# Reading a minibinder's interface with a metal-sensitive regulator

The starting design is an 84-residue minibinder that lays its second and third helices, and the loop before helix 2, against a metal-sensitive transcriptional regulator from Bacillota. Nobody has measured binding here: structures and outcomes alike are computed predictions.

Target sequence: MSEDLFELDNIVPELMRRLKRIEGQARGIQGMLEAGRGCEEIVTQVAALRAAVQQVGVAMVGCLLENSLRRSLETGADTSEAVTKAKKLLSKL

Starting binder sequence: SEEQREARETLERVLDISGLSDGSKRRLRLAMKAIENPEESGLSPKQIEEFKKHVGAFAMLIVDFAKDEELKEEVEERLLRFLE

Structure prediction before any mutation:
């Protein structure tokens, strides 16, 4: 079994980069407002920002399910409870 | 096999629309590879079954979240059937 299959510590750097881009997107929208850009153009960028934030949440739910799989392989624990929780968390996004 | 290829392509379509981290996508691809070639994986049959449950659960949660009924049917018909 590959060591990479259970390497979960890399998610934090990736999500930090995504959040940095989200900060930039928010600052970009501020610049658009200051420049008097059109409402349709701004709404399009707001929609992109919302999608980016949602994807961070999905990535964290993925992490929750991966942790459940790791525990199952190590201890034989069942994963069905984690699947139920993931579904509830996704409904908040 | 044709069944394997279709299942793999379906998984890739799910991953393309997901918000999963790059690491999570890579691990799902590795899990799928192990399911396709259990003898080369070094995993026990029980571990392979857990990998099948894992891949299936991810795929269904993503297509349900995305509300993509066409892809959901494809996942059920091609990916989940292959995982059985």
């Amino acid at each position: 079994m590959s060591e990479d299959l259970f390497e979960l510590d890399n998610i934090v750097p990736e999500l930090m980069r995504r959040l940095k881009r989200i900060e930039g997107q928010a600052r970009g929208i501020q610049g658009m407002l200051e420049a008097g850009r059109g409402c349709e153009e701004i709404v399009t960028q707001v929609a992109a920002l919302r999608a980016a934030v949602q994807q961070v949440g999905v990535a964290m739910v993925g992490c929750l399910l991966e942790n459940s799989l790791r525990r199952s392989l190590e201890t034989g624990a069942d994963t069905s409870e984690a699947v139920t929780k993931a579904k509830k968390l996704l409904s908040k996004l | 096999s044709e069944e394997q290829r279709e299942a793999r392509e379906t998984l890739e379509r799910v991953l393309d629309i997901s918000g999963l981290s790059d690491g999570s996508k890579r691990r799902l691809r590795l899990a799928m590879k192990a399911i396709e070639n259990p003898e080369e994986s070094g995993l026990s049959p029980k571990q392979i079954e857990e990998f099948k449950k894992h891949v299936g659960a991810f795929a269904m949660l993503i297509v349900d979240f995305a509300k993509d009924e066409e892809l959901k049917e494809e996942v059920e018909e091609r990916l989940l059937r292959f995982l059985e």

The binder's loop hydrogen-bonds through its backbone to target R18, while S24 and R27 on helix 2 engage target E66. Helix 3 presents F51, H54, F58, L61 and F65 to a leucine-rich target surface. Each mutant is made from, and compared with, the best design so far, the incumbent.

## Helix 3 and the target's leucines

Q: Would L61Y count as an affinity-maturing change?

A: No, it erodes predicted affinity. Binder L61 rests against target K87 and L90, whereas the tyrosine mutant cannot be placed with confidence. The larger, polar-tipped ring may fit poorly, but there are no reliable contacts to check.

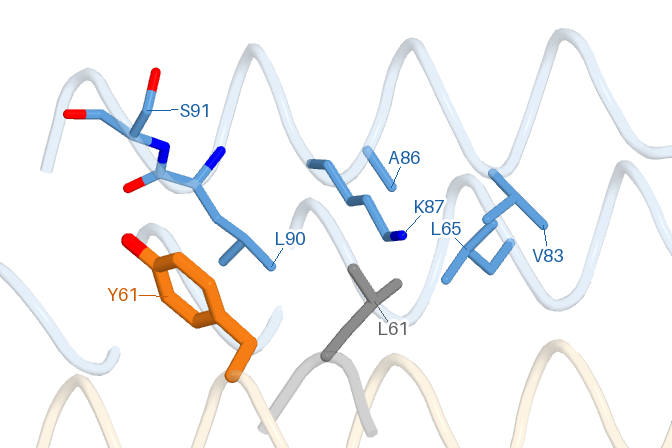
L61Y near target K87 and L90, with the old side chain gray, the new one orange and target residues blue. The close-ups each come from a single predicted structure, whose polar contacts are dashed; the discussion ignores those that don't recur across predictions.

Q: Should we prioritize E50I when choosing binders to make?

A: Yes, predicted binding rises. Binder E50 hydrogen-bonds to target S72; isoleucine instead lies against both S72 and L73. Covering that leucine plausibly repays the lost bond. E50I is carried forward.

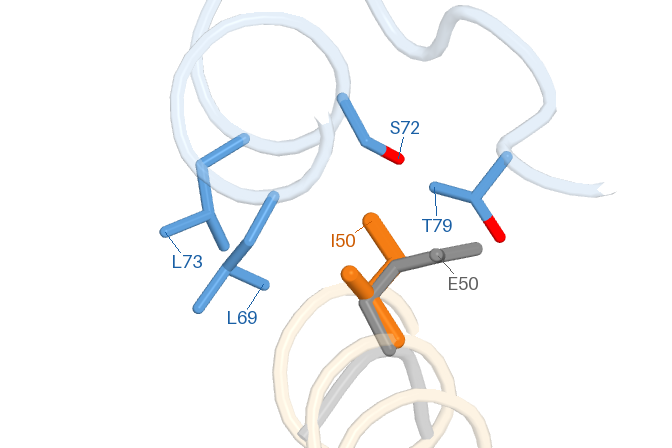
E50I beside target S72 and L73.

## Around the rim of the interface

Q: Would G23I make the binder better?

A: Probably not; it looks worse in the model. G23, on binder helix 2, only grazes target E14 and E66, while isoleucine meets D9 and I11. Binder F65 also gains target Q54, so added contact alone is no guarantee. Crowding the charged D9 with hydrocarbon may be the cost.

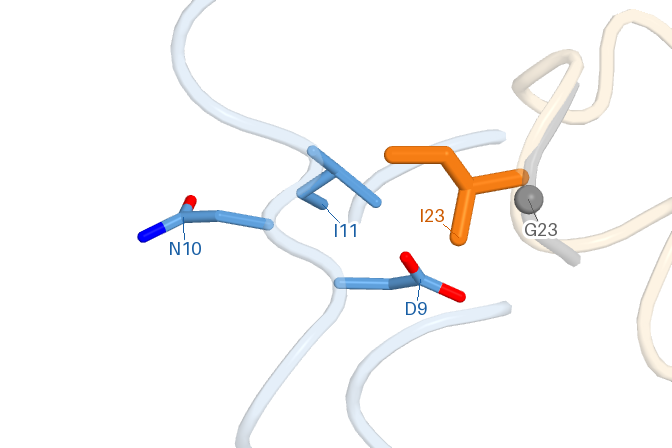
G23I beside target D9, N10 and I11.

Q: Does A66Y weaken or strengthen binding?

A: It strengthens predicted binding. On binder helix 3, A66 has no lasting partner, and tyrosine just brushes target Q55 and V58. Elsewhere, binder R26 gains a salt bridge to target E7. These changes do not clearly explain the gain. A66Y joins E50I in the incumbent.

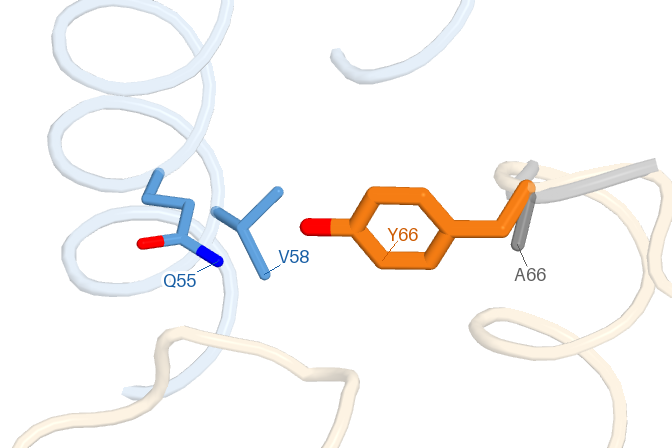
A66Y beside target Q55 and V58.

Q: Does L43F make this binder stickier?

A: No, it is modelled as about equally sticky. Neither side chain holds the target from this binder loop. The bridge from binder R26 to target E7 disappears without evident cost.

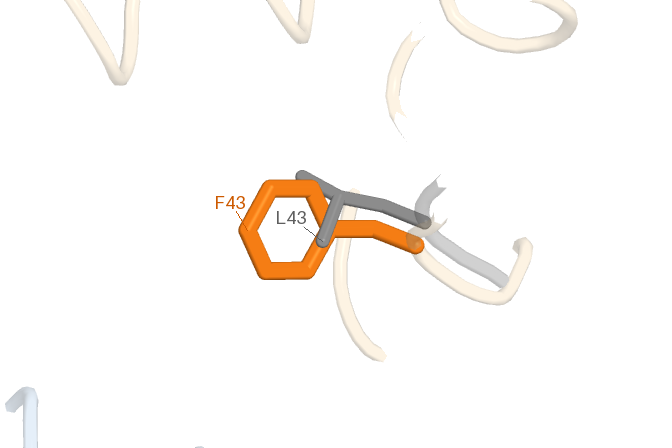
L43F, with no target residue near enough to draw.

## The start of helix 2 and its loop

Q: Is the S24Q mutant an improvement over the incumbent?

A: No, it is predicted to be on par. Binder S24 hydrogen-bonds to target E66; glutamine leans on E66 and bonds to the backbone of target A59 instead, perhaps an even trade. Binder R27 and F51 pick up target L8 and F6 respectively, and the R26 bridge goes.

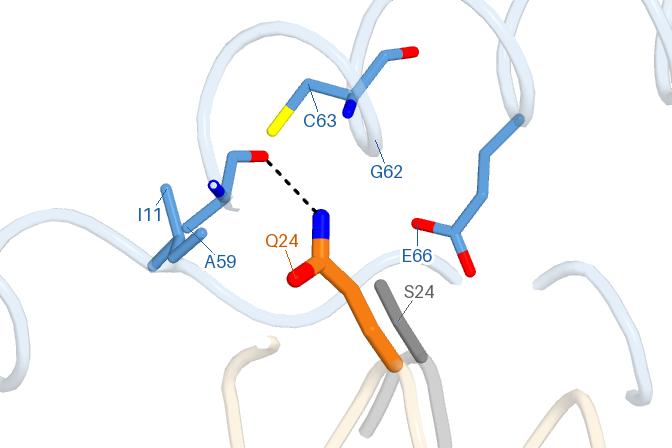
S24Q beside target A59 and E66.

Q: Would S24F mature the binder's affinity?

A: No, computed affinity falls. The ring lies across target G62, L65 and E66 but cannot replace serine's hydrogen bond, a likely penalty. Binder H54 shifts from target L65 to T79 and the L69 backbone, while binder R27 gains a bridge to target D9 and R26 loses its own.

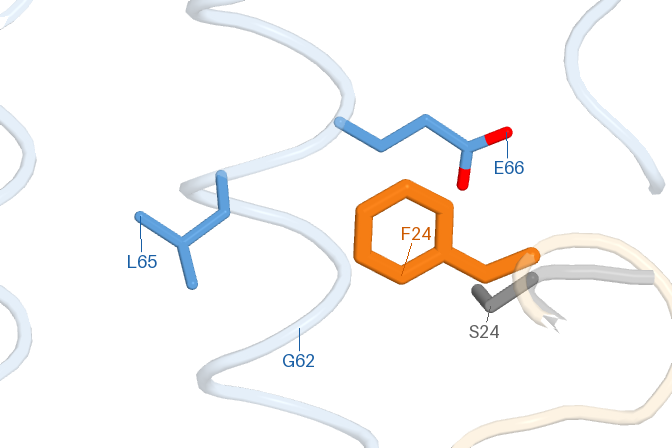
S24F beside target G62, L65 and E66.

Q: Does D22A deserve priority?

A: Not particularly; predicted binding is unchanged. Binder D22 presses against the like-charged target E14. Alanine removes both the repulsion and the packing, which may cancel, and keeps the backbone hydrogen bond to E14. Binder R26 again loses its bridge.

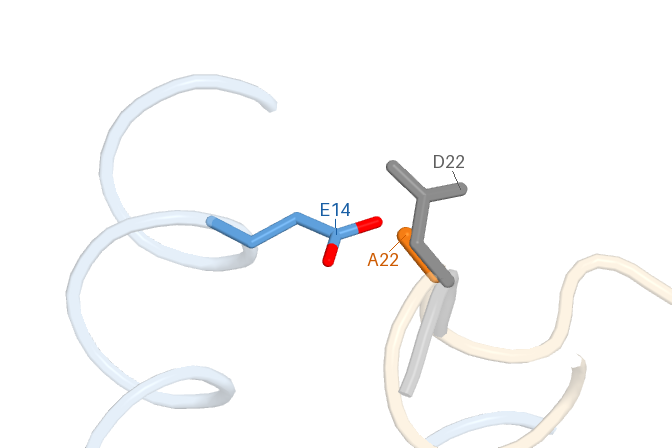
D22A beside target E14.

Q: Would L20M make a better binder?

A: Probably not; the prediction looks unchanged. This binder loop residue swaps target V58 for G62 and keeps its hydrogen bond to R18. That bond uses the binder's backbone, which may explain the tolerance.

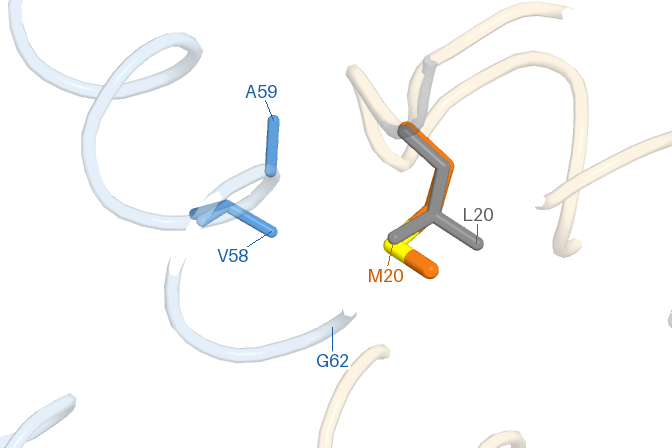
L20M beside target V58 and G62.

## The contact faces of helices 2 and 3

Q: Does L61K strengthen or weaken binding?

A: It greatly weakens predicted binding. In the incumbent, L61 nestles among target L65, K87 and L90; lysine keeps only L90, and the binder's R26 bridge is lost. A positive charge probably suits neither the leucines nor the nearby K87.

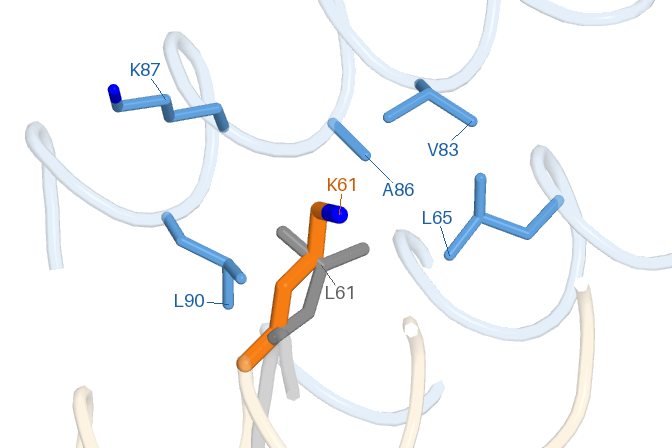
L61K beside target L65, K87 and L90.

Q: Is the binder stickier with S24K?

A: No, it is predicted to be far less sticky. Lysine forms a salt bridge with target D9 and meets G62, C63 and E66, but the hydrogen bond to E66 is gone. Binder S21 and R27 also gain contacts. Fitting a long, charged chain into serine's place may cost more than all this returns.

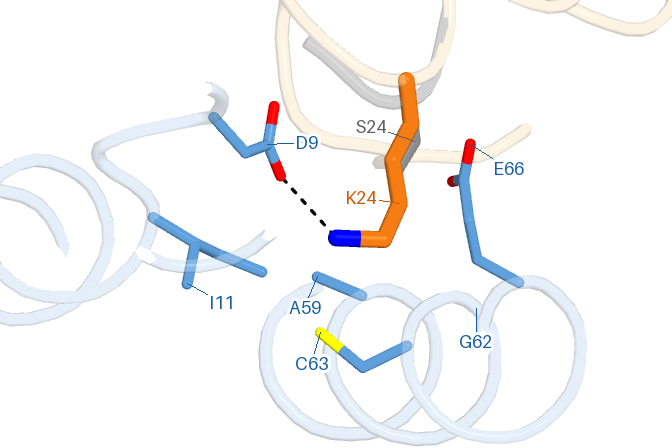
S24K beside target D9, G62, C63 and E66.

Q: Does R26K improve on the incumbent?

A: No, its modelled binding is on par. Arginine on binder helix 2 pairs with target E7, while the shorter lysine finds no stable partner. This is the most direct sign that the bridge contributes little.

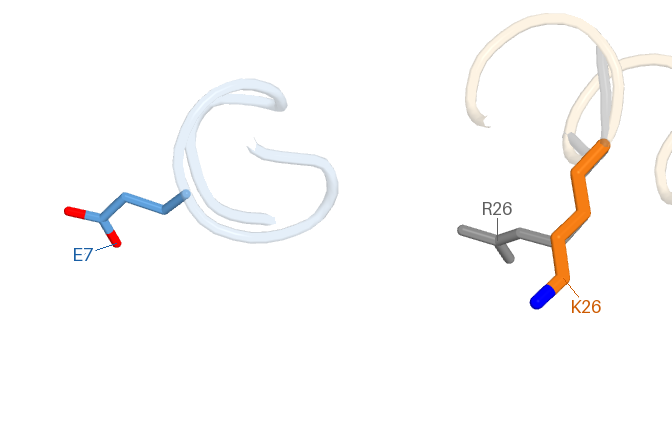
R26K near target E7.

Q: Would F65A be an affinity-maturing mutation?

A: No, expected affinity drops. Binder F65 spans target V58, L90 and L93, whereas alanine reaches only L90. Binder Y66 settles against target Q54 and V58, and R27 bridges to target D9 as the R26 bridge lapses. None of this appears to replace the ring's hydrophobic coverage.

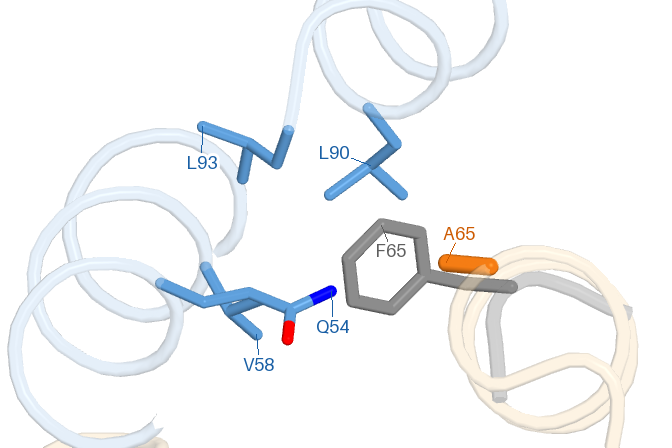
F65A beside target V58, L90 and L93.

Q: Should we prioritize F58V?

A: Yes, computed binding rises. Binder F58 touches target G62, L65 and E66 in the starting design but has no persistent contact in the incumbent, and valine only skims L65. Binder R27 gains a bridge to target D9, binder F65 reaches target Q54, and the R26 bridge goes. The smaller residue may let its neighbours seat better. F58V is carried forward with E50I and A66Y.

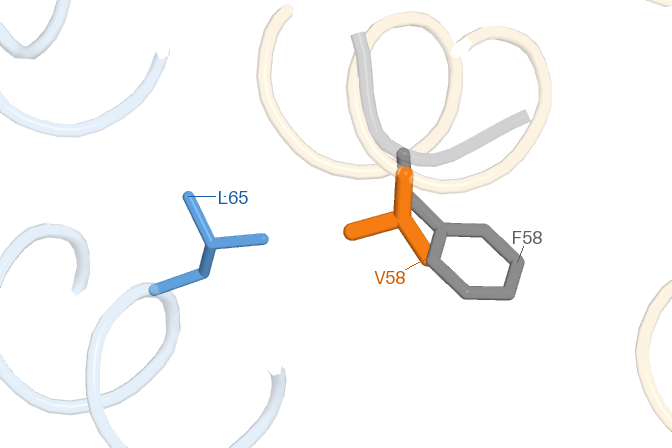
F58V beside target L65.

Q: Would L30I make the binder better?

A: Probably not; predicted binding looks the same. On helix 2, binder L30 touches target M1 and L5, and isoleucine retains only L5. Binder L43 takes up M1 and R27 meets target F6, possibly compensating.

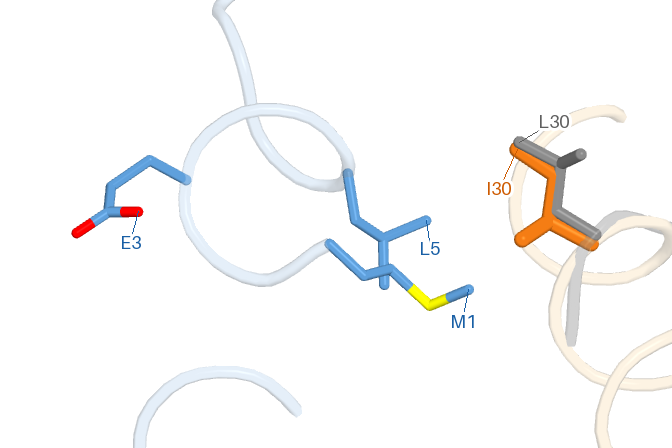
L30I beside target M1 and L5.

## The flanks of the site

Q: Does K53M weaken or strengthen binding?

A: Neither; the prediction holds steady. Neither residue keeps a target contact from this helix 3 position, so its charge seems unimportant. Binder R26 gains a bridge to target D9, while binder F65 loses target Q54.

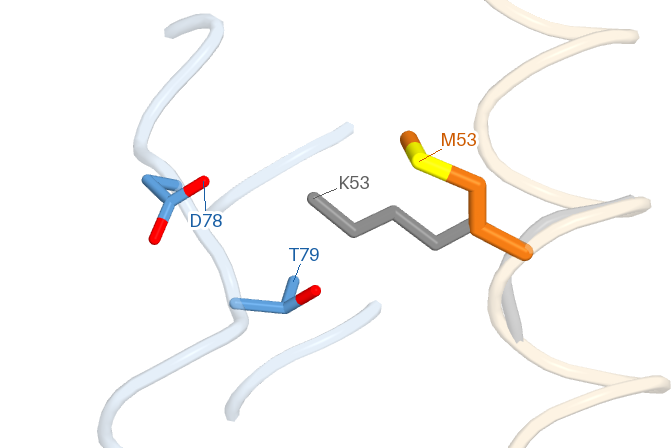
K53M near target D78 and T79.

Q: Does S41I make the binder stickier?

A: No, it is expected to be about as sticky. This binder loop serine only glances off target M1, and isoleucine makes no regular contact, so little appears to be at stake.

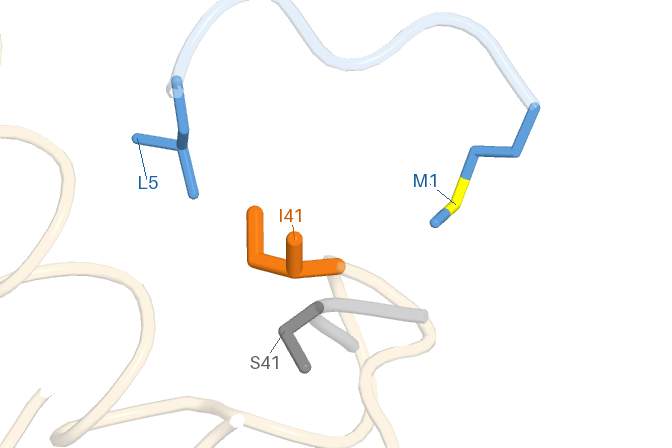
S41I near target M1 and L5.

## Beside target I11

Q: Is the S21Y mutant an improvement over the incumbent?

A: No, it is a predicted step backward. Binder S21 sits against target I11. Tyrosine adds target N10 and E14 and a hydrogen bond to the I11 backbone, while binder D22 loses its packing with E14. The ring may crowd the loop, though the contacts do not settle the cause.

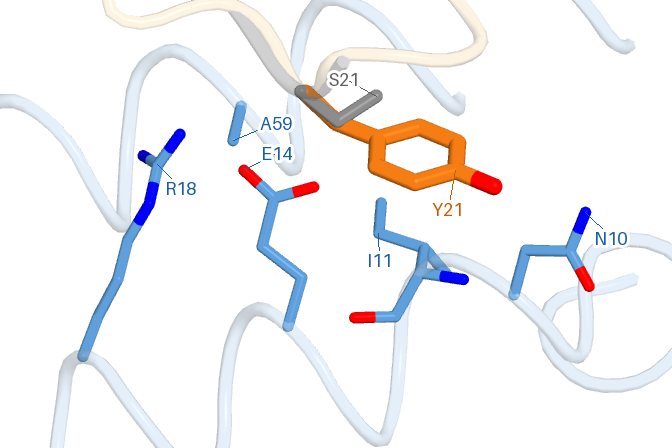
S21Y beside target N10, I11 and E14.

Q: Would S24R count as affinity maturation?

A: No, it sharply erodes predicted affinity. Arginine replaces serine's hydrogen bond to target E66 with a salt bridge, bonds to the G62 backbone and reaches I11 and C63. Binder R26, R27 and L43 find new partners near the target's N-terminus, suggesting that the bulk forces a rearrangement which charge pairing cannot repay.

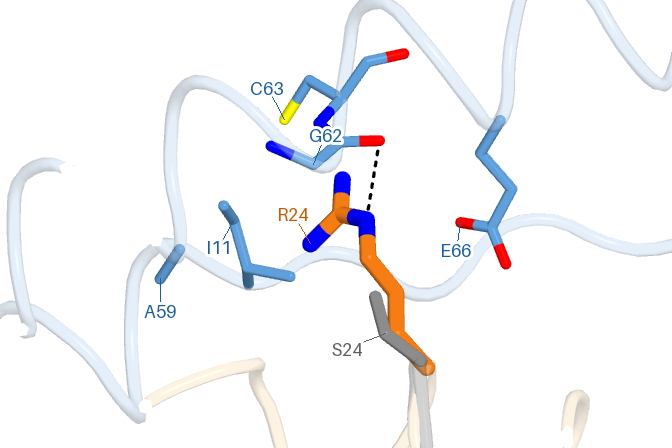
S24R beside target I11, G62, C63 and E66.

## The whole interface

The best design carries E50I, A66Y and F58V. It ranks far above the start, and its interface is predicted with confidence.

Final binder sequence: SEEQREARETLERVLDISGLSDGSKRRLRLAMKAIENPEESGLSPKQIEIFKKHVGAVAMLIVDFYKDEELKEEVEERLLRFLE

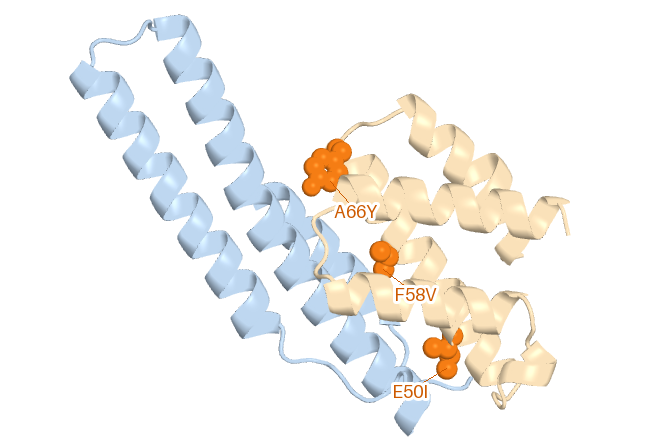
The final complex, with the target pale blue, the binder pale orange and the side chains of binder I50, V58 and Y66 as orange spheres.

The predictions favor a hydrophobic helix 3 with carefully sized side chains: isoleucine at binder 50 against target L73, valine over phenylalanine at 58, leucine over tyrosine or lysine at 61, and phenylalanine over alanine at 65. Tyrosine is favored at binder 66, for unclear reasons. Binder F51 and H54 also cover target leucines, though neither is varied here.

On the polar side, the favored design keeps the backbone bonds from binder G19 and L20 to target R18 and from binder D22 to target E14, along with binder R27's bridges to target D9 and E66. Small residues are preferred at binder 21, 23 and 24. At 24, glutamine is tolerated, but phenylalanine and especially lysine or arginine are best avoided, however inviting the nearby acids look. The mutations at binder 26, 30, 41, 43 and 53 make little predicted difference.